# Substitutions in a minibinder against gluconokinase

The target is gluconokinase from Hyphomonadaceae.

Target sequence: MRDLVIVMGVAGSGKTTVGAGLAEAAGWPFVEADAFHPEANREKMASGTPLTDEDRTGWIGAITAHVAQSQAPRMVLACSALTRFVQESLLRDSGRVCRFVWLDVPAVDLRTRMASRAGHFMPVSLLESQLAALDVPDDAVRMDATRPVSELVQMLQEALPAPDPA

Starting binder sequence: SEEEIREVKRQMNEVYWKIKDAQDENRLFLYRESKGGGGVTQEEIEEYERNKAIYDELQAEYRKLDARYQELLA

Modelled complex:
Amino acid sequence: MRDLVIVMGVAGSGKTTVGAGLAEAAGWPFVEADAFHPEANREKMASGTPLTDEDRTGWIGAITAHVAQSQAPRMVLACSALTRFVQESLLRDSGRVCRFVWLDVPAVDLRTRMASRAGHFMPVSLLESQLAALDVPDDAVRMDATRPVSELVQMLQEALPAPDPA
Amino acid sequence: SEEEIREVKRQMNEVYWKIKDAQDENRLFLYRESKGGGGVTQEEIEEYERNKAIYDELQAEYRKLDARYQELLA
């Protein structure tokens, strides 16, 4: 059974870097979920307007259509995947076994990152909204994302089962 | 005016997504450098420094646009 490794977490948790690093280390295709927002969603996000579940339906449809183009035994997706709605939509529509990896960063560390000029681009108030929405799947692999990205990638390569052969 | 609001939102949209792209590129560079592969060229270091400067400028621009946007909505 082909799988989809979903690197999830709030903004600033390192989803894209860990996901891309994992994909690169093992030679798997990498998908950045934010690349698949339709223009209307992109405009809402850019002006700070929250997306609705209806807005997310088209977005997830675009992601799963892209995933369907690949025959790779494993693909890696960086996606916030904060709510059960998104998680269940991916499970239902990806055509793959979904494996959630939660990049766990304490809220205080995320707030520090957002407040510093070293930082992640996001208003602190948006961070609070994401933390409130976060609903981690019970079977997600938890990663302490305060660790260096290279360590997280190595730990994931060891923790994730091998993808099924064809 | 409504025309001003639409124009500010268009500019915010353009700047926001440029910030997101630059952030991803910079983070990927830092990850690759940290692996200790030793293959990071001077050209790649210079590209990272340019992208970081662009990222900082775009963040400042977005904050100005957001402030203007909130003022127009008031």

All structures and outcomes here come from computation, not from experiment.

## Asparagine 13 to glutamate

The starting design is the first template. On its first helix, Asn13 hydrogen-bonds to target Glu39 and rests against Glu43 and Ala46. Glutamate here yields a binder predicted to grip the target far less firmly than the template does. No reliable pose emerges, plausibly because the new negative charge repels the target's glutamates.

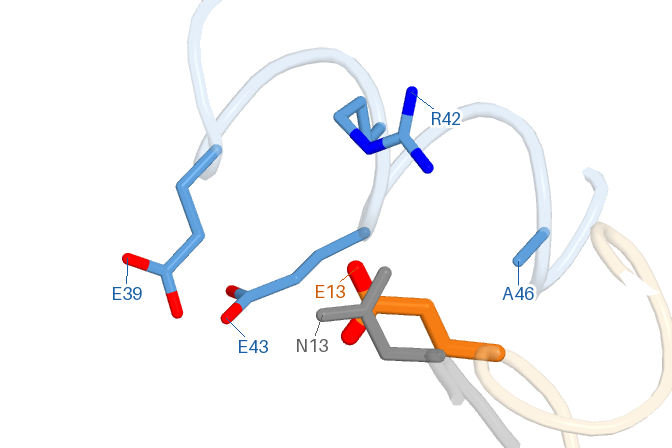
Asparagine 13 (gray) to glutamate (orange), with target Glu39, Arg42, Glu43 and Ala46 in blue. Each close-up shows one of several predicted models, with close polar atoms joined by dashes; only those that persist from model to model count as bonds in the text.

## Lysine 9 to leucine

Binder Lys9, a turn earlier, only grazes target Ser47. Against the template, the leucine variant loses heavily on predicted affinity. Its placement becomes uncertain, which so faint a contact does not explain.

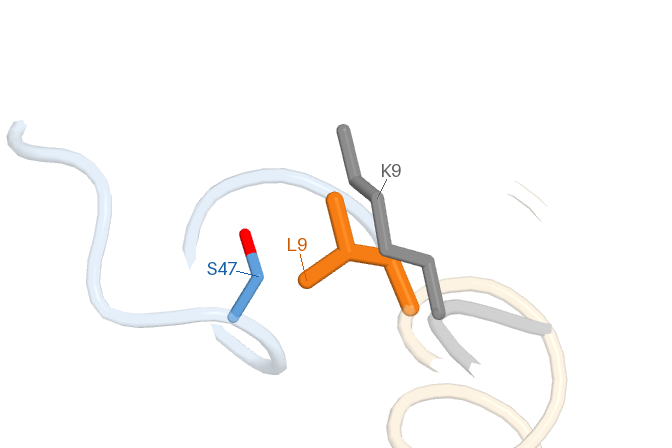
Lysine 9 to leucine, overlaid on the template's pose near target Ser47.

## Tyrosine 62 to arginine

On the binder's second helix, Tyr62 hydrogen-bonds to the backbone of target Ala46 and leans on Phe121. Arginine pushes predicted binding sharply downward. The candidate has no dependable pose; a flexible, charged chain may be a poor replacement for a ring beside these nonpolar residues.

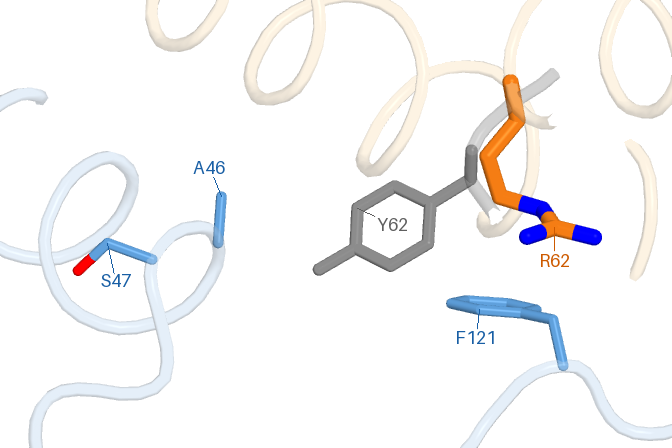
Tyrosine 62 to arginine, with target Ala46, Ser47 and Phe121.

## Methionine 12 to arginine, glutamine 23 to phenylalanine, tyrosine 31 to threonine, tyrosine 62 to isoleucine

Binder Met12 brushes target Ala46 and Ser47, while Gln23 touches target His120 and hydrogen-bonds to the Phe121 backbone. Tyr31 covers target Thr17, Gly21, Val149, Ser150 and Val153, and Tyr62 spans target Ala46 and Phe121. These substitutions yield a binder expected to hold far less firmly than the template. Its position is unresolved. Losing the tyrosine rings may matter, but no substitution can be singled out.

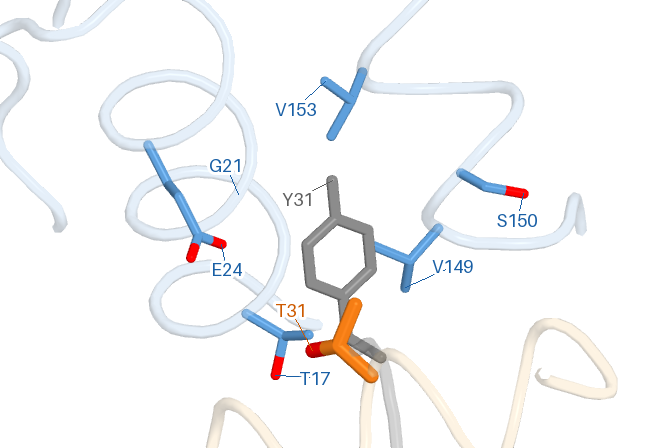
Tyrosine 31 to threonine, overlaid on the template's pose near target Gly21, Val149 and Val153.

## Arginine 27 to asparagine

Arg27, on the binder's first helix, lies against target His120 and hydrogen-bonds to it. The asparagine variant wins on predicted affinity by a wide margin and becomes the template. Asn27 touches target Thr17, binder Gln23 gains a hydrogen bond to the target's Gly119 backbone, and Tyr62 reaches target Pro123. Removing the long arginine may let the neighboring residues settle against this target loop.

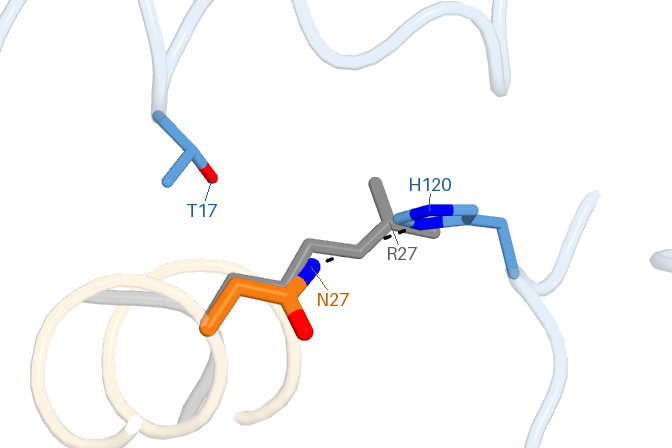
Arginine 27 to asparagine, with target Thr17 and His120.

## Lysine 20 to phenylalanine, glutamine 23 to threonine, asparagine 27 to alanine, tyrosine 69 to leucine

Binder Lys20 forms a salt bridge with target Asp34, and Gln23 hydrogen-bonds to target Gly119, His120 and Phe121. Asn27 meets target Thr17, and Tyr69, on the second helix, meets target Ser47. Together, the substitutions drive predicted binding steeply downward. No trustworthy pose results, perhaps because the salt bridge and glutamine's reach are sacrificed together.

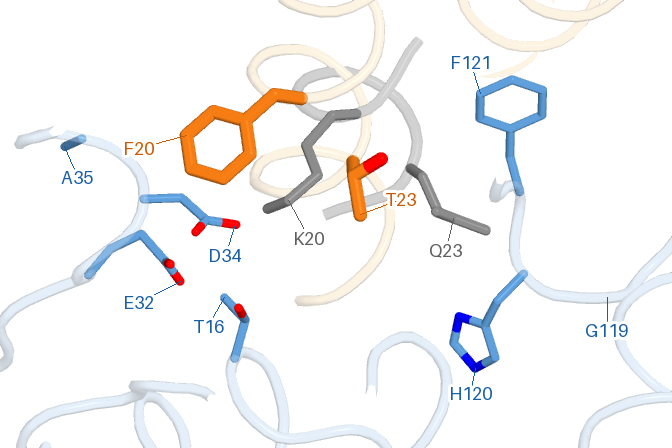
Glutamine 23 to threonine and lysine 20 to phenylalanine, overlaid on the template's pose near target Asp34, His120 and Phe121.

## Tyrosine 16 to arginine, leucine 28 to lysine, tyrosine 31 to arginine, arginine 32 to phenylalanine

Along the binder's first helix, Tyr16 nestles among target Met45, Ala46, Phe121 and Pro123. Leu28 touches target Ala20, Tyr31 covers the patch around target Val149, and Arg32 pairs with target Glu24. The resulting binder is predicted to grip much less firmly than the template. It cannot be placed reliably. Putting charges on nonpolar surfaces while removing a salt bridge is a likely cause.

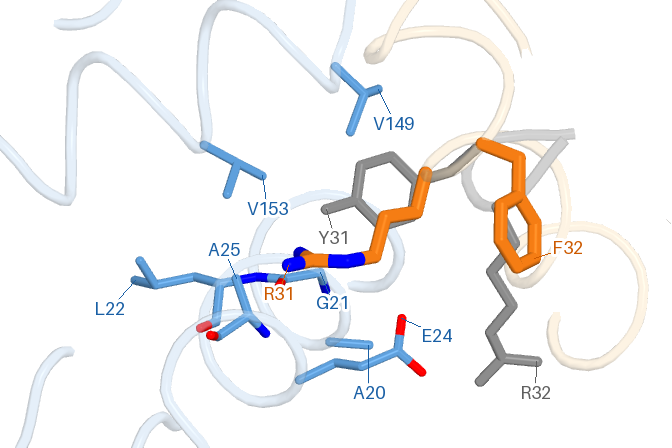
Tyrosine 31 to arginine and arginine 32 to phenylalanine, overlaid on the template's pose near target Glu24, Val149 and Val153.

## Tyrosine 16 to methionine

Here binder Tyr16, lying between target Met45 and Phe121, changes alone. Against the template, the methionine variant loses badly on computed affinity. No clear pose appears, suggesting that this site needs a broad ring and that hydrophobicity alone is insufficient.

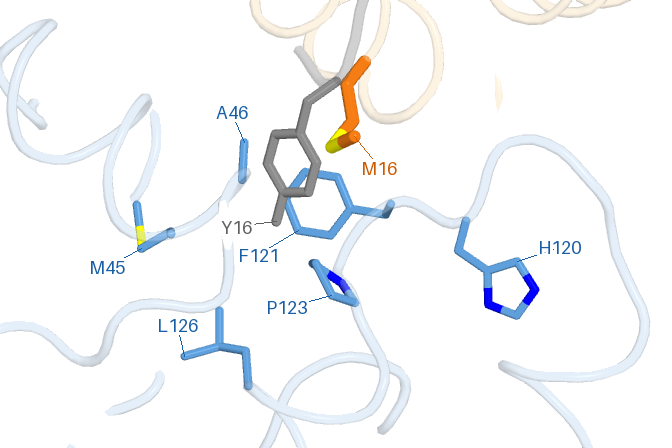
Tyrosine 16 to methionine, with target Met45, Ala46, Phe121 and Pro123.

## Aspartate 24 to glutamate

Asp24, on the binder's first helix, touches target Thr16 and sits near the like charge of Glu32. Glutamate sends predicted binding far downward. It keeps the same neighbors, so the contacts offer no clear explanation, though the longer chain may fit less well.

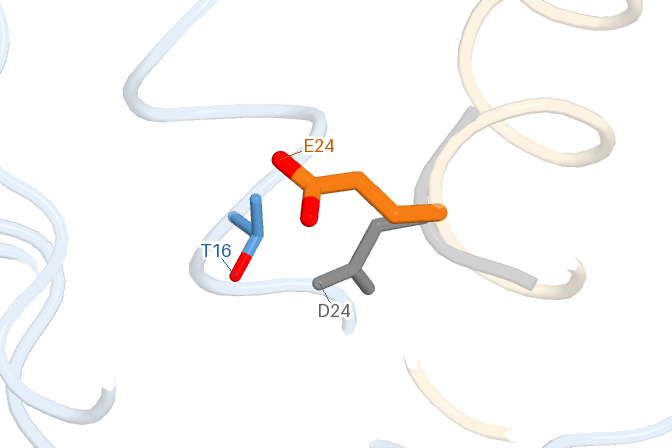
Aspartate 24 to glutamate, with target Thr16.

## Glutamine 23 to valine, asparagine 27 to glutamate, leucine 28 to glutamate, arginine 32 to lysine

Binder Gln23 bonds to the target loop around His120, while Asn27, Leu28 and Arg32 meet target Thr17, Ala20 and Glu24, respectively. This combination yields a binder whose modelled grip is far weaker than the template's. Its pose is uncertain. Valine cannot make glutamine's hydrogen bonds, and the added acids may repel nearby target carboxylates.

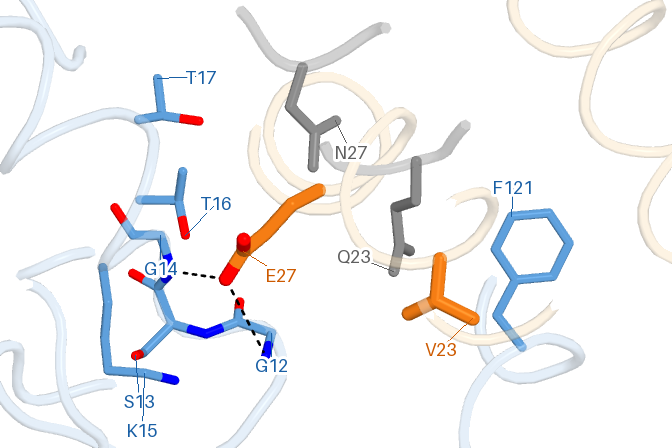
Glutamine 23 to valine and asparagine 27 to glutamate, with target Thr16, Thr17 and Phe121.

## Aspartate 24 to arginine

This substitution reverses the charge of binder Asp24, beside target Thr16 and Glu32. Against the template, the variant loses greatly on predicted affinity. Arg24 still touches target Thr16 and removes the like-charge pairing, but binder Gln23 loses its bond to the target's Phe121 backbone, and Leu28 leaves target Ala20. Given the glutamate result, size seems to matter more here than charge.

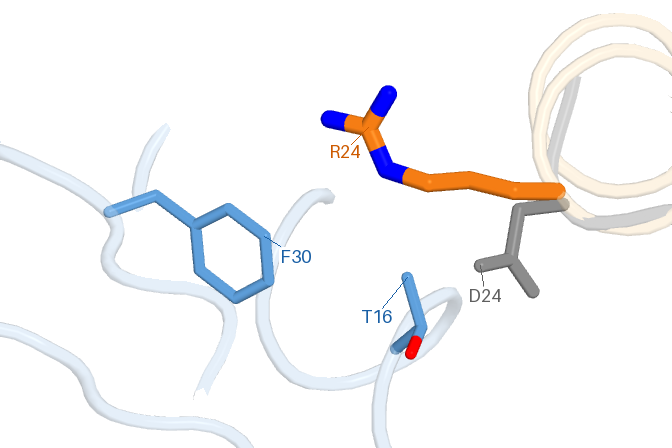
Aspartate 24 to arginine, with target Thr16 and Phe30.

## Tyrosine 16 to methionine, tryptophan 17 to glutamine, glutamine 23 to tryptophan, tyrosine 62 to leucine

Binder Trp17 lies against target Asp34, Arg42 and Met45 and hydrogen-bonds to the Arg42 backbone. Binder Tyr16, Gln23 and Tyr62 all contact target Phe121. The substitutions push predicted binding strongly downward, leaving no credible pose. Methionine at position 16 is already costly alone, so the part played by the others is unknown.

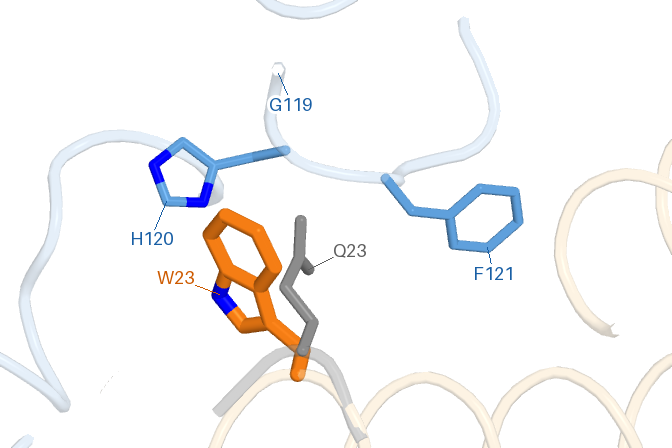
Glutamine 23 to tryptophan, overlaid on the template's pose near target Gly119, His120 and Phe121.

## Lysine 9 to tyrosine

Binder Lys9 skims target Ser47 at the interface's edge. Tyrosine yields a binder expected to grip far less firmly than the template. As with leucine, no pose is well defined. The positive charge may complement the acidic target helix nearby, although the direct contacts do not show this.

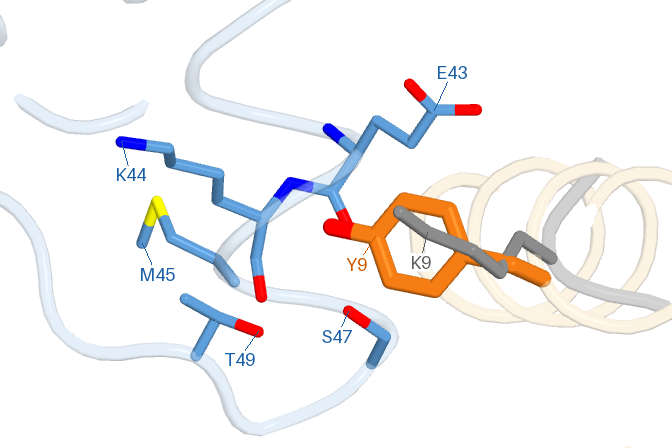
Lysine 9 to tyrosine, overlaid on the template's pose near target Glu43, Lys44 and Ser47.

## Asparagine 13 to serine

Binder Asn13 still hydrogen-bonds to target Glu39 and touches Glu43 and Ala46. The serine variant wins on predicted affinity and becomes the template. Ser13 touches only target Glu43, and binder Tyr62 loses contact with target Pro123. These losses do not explain the gain, though a small, neutral side chain may sit comfortably beside the acids.

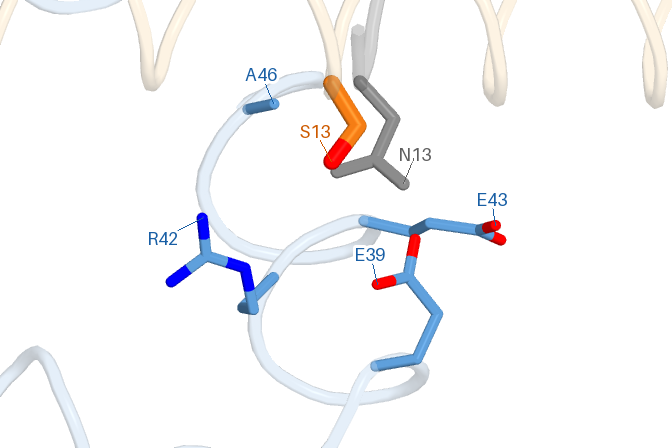
Asparagine 13 to serine, with target Glu39, Glu43 and Ala46.

## Aspartate 24 to methionine, asparagine 27 to valine, tyrosine 31 to phenylalanine, aspartate 56 to asparagine

Binder Asp24 and Asn27 touch target Thr16 and Thr17, respectively, and Tyr31 covers target Gly21, Val149, Ser150 and Val153. Asp56, on the second helix, forms a salt bridge with target Arg117. The combination moves predicted binding far downward.

Met24 meets target Thr16 and Glu32, Val27 meets both threonines, and Phe31 keeps only target Gly21 and Val153. Contacts appear elsewhere, with target Met45, Glu24 and Ser150, but the salt bridge disappears, and binder Gln23 loses its bonds to the target loop's backbone and its packing against His120. These losses probably outweigh the gains.

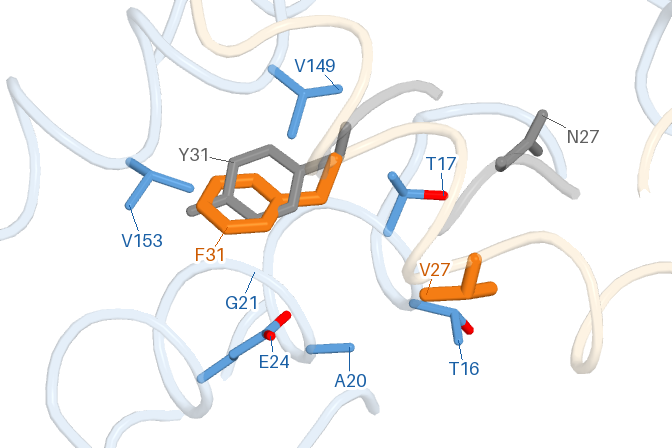
Tyrosine 31 to phenylalanine and asparagine 27 to valine, with target Thr16, Thr17, Gly21 and Val153.

## Serine 13 to asparagine, asparagine 27 to alanine, tyrosine 55 to glutamate, aspartate 66 to phenylalanine

Binder Ser13 touches target Glu43, and Asn27 touches target Thr17. On the second helix, Tyr55 hydrogen-bonds to the target's Gly119 backbone, while Asp66 has no lasting target contact. The substitutions yield a binder predicted to grip more firmly than the template, and all are kept.

Asn13 regains its original contacts, Ala27 rests on target Thr16, Glu55 makes no stable contact, and Phe66 lies against target Pro123. Binder Tyr16 trades target Pro123 for Met45, Leu28 reaches target Glu24, and the Ser34 backbone bonds to target Ser150. Binder Gln23 gives up its bond to target Gly119 and its packing against His120. The new ring against proline plausibly helps, but its contribution is not isolated.

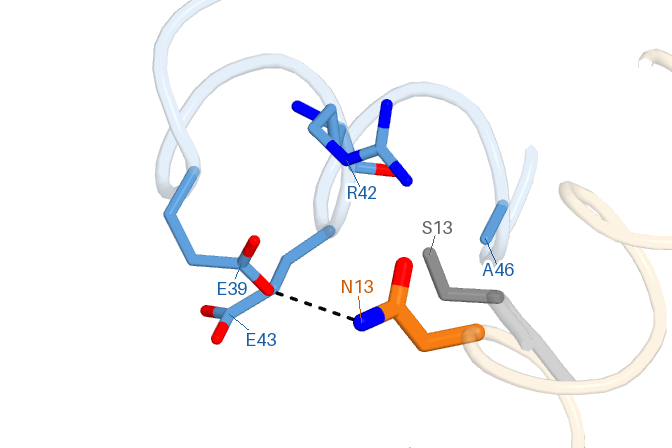
Serine 13 to asparagine, with target Glu39, Glu43 and Ala46.

## The resulting design

This last candidate is the best overall, with predicted binding far stronger than the start's. Its net substitutions are arginine 27 to alanine, tyrosine 55 to glutamate and aspartate 66 to phenylalanine.

Final binder sequence: SEEEIREVKRQMNEVYWKIKDAQDENALFLYRESKGGGGVTQEEIEEYERNKAIEDELQAEYRKLFARYQELLA

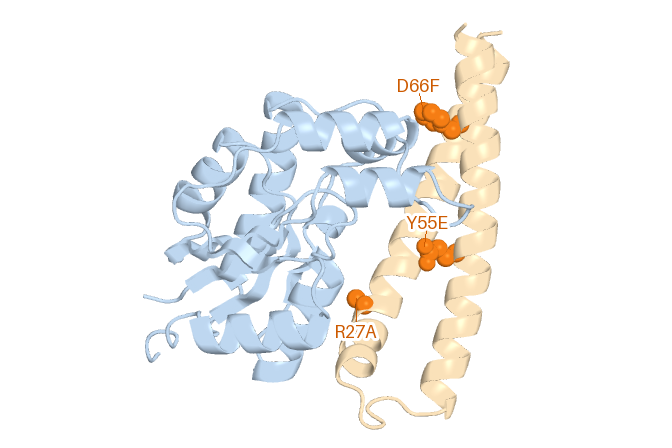
The final complex, with the target pale blue, the binder pale orange and side chains that differ from the start as orange spheres.

## What this target wants from a binder

The predictions favor aromatic binder residues on the target's nonpolar surfaces: Tyr16 against Met45 and Phe121, Trp17 against Met45, Tyr31 against Val149 and Val153, Tyr62 bonded to the Ala46 backbone, and Phe66 against Pro123. Single substitutions support Tyr16 and Tyr62; the others rest on contacts and combined changes. Around these rings, binder Lys20 forms salt bridges with target Glu32 and Asp34, and Arg32 pairs with target Glu24.

Elsewhere on the binder, they favor a compact residue at position 27 (asparagine or alanine), a neutral polar one at 13 (serine or asparagine), the short aspartate at 24 and lysine at 9. They disfavor an acid at 13, longer side chains at 24, arginine at 27, and replacing the rings at 16 and 62 with flexible chains.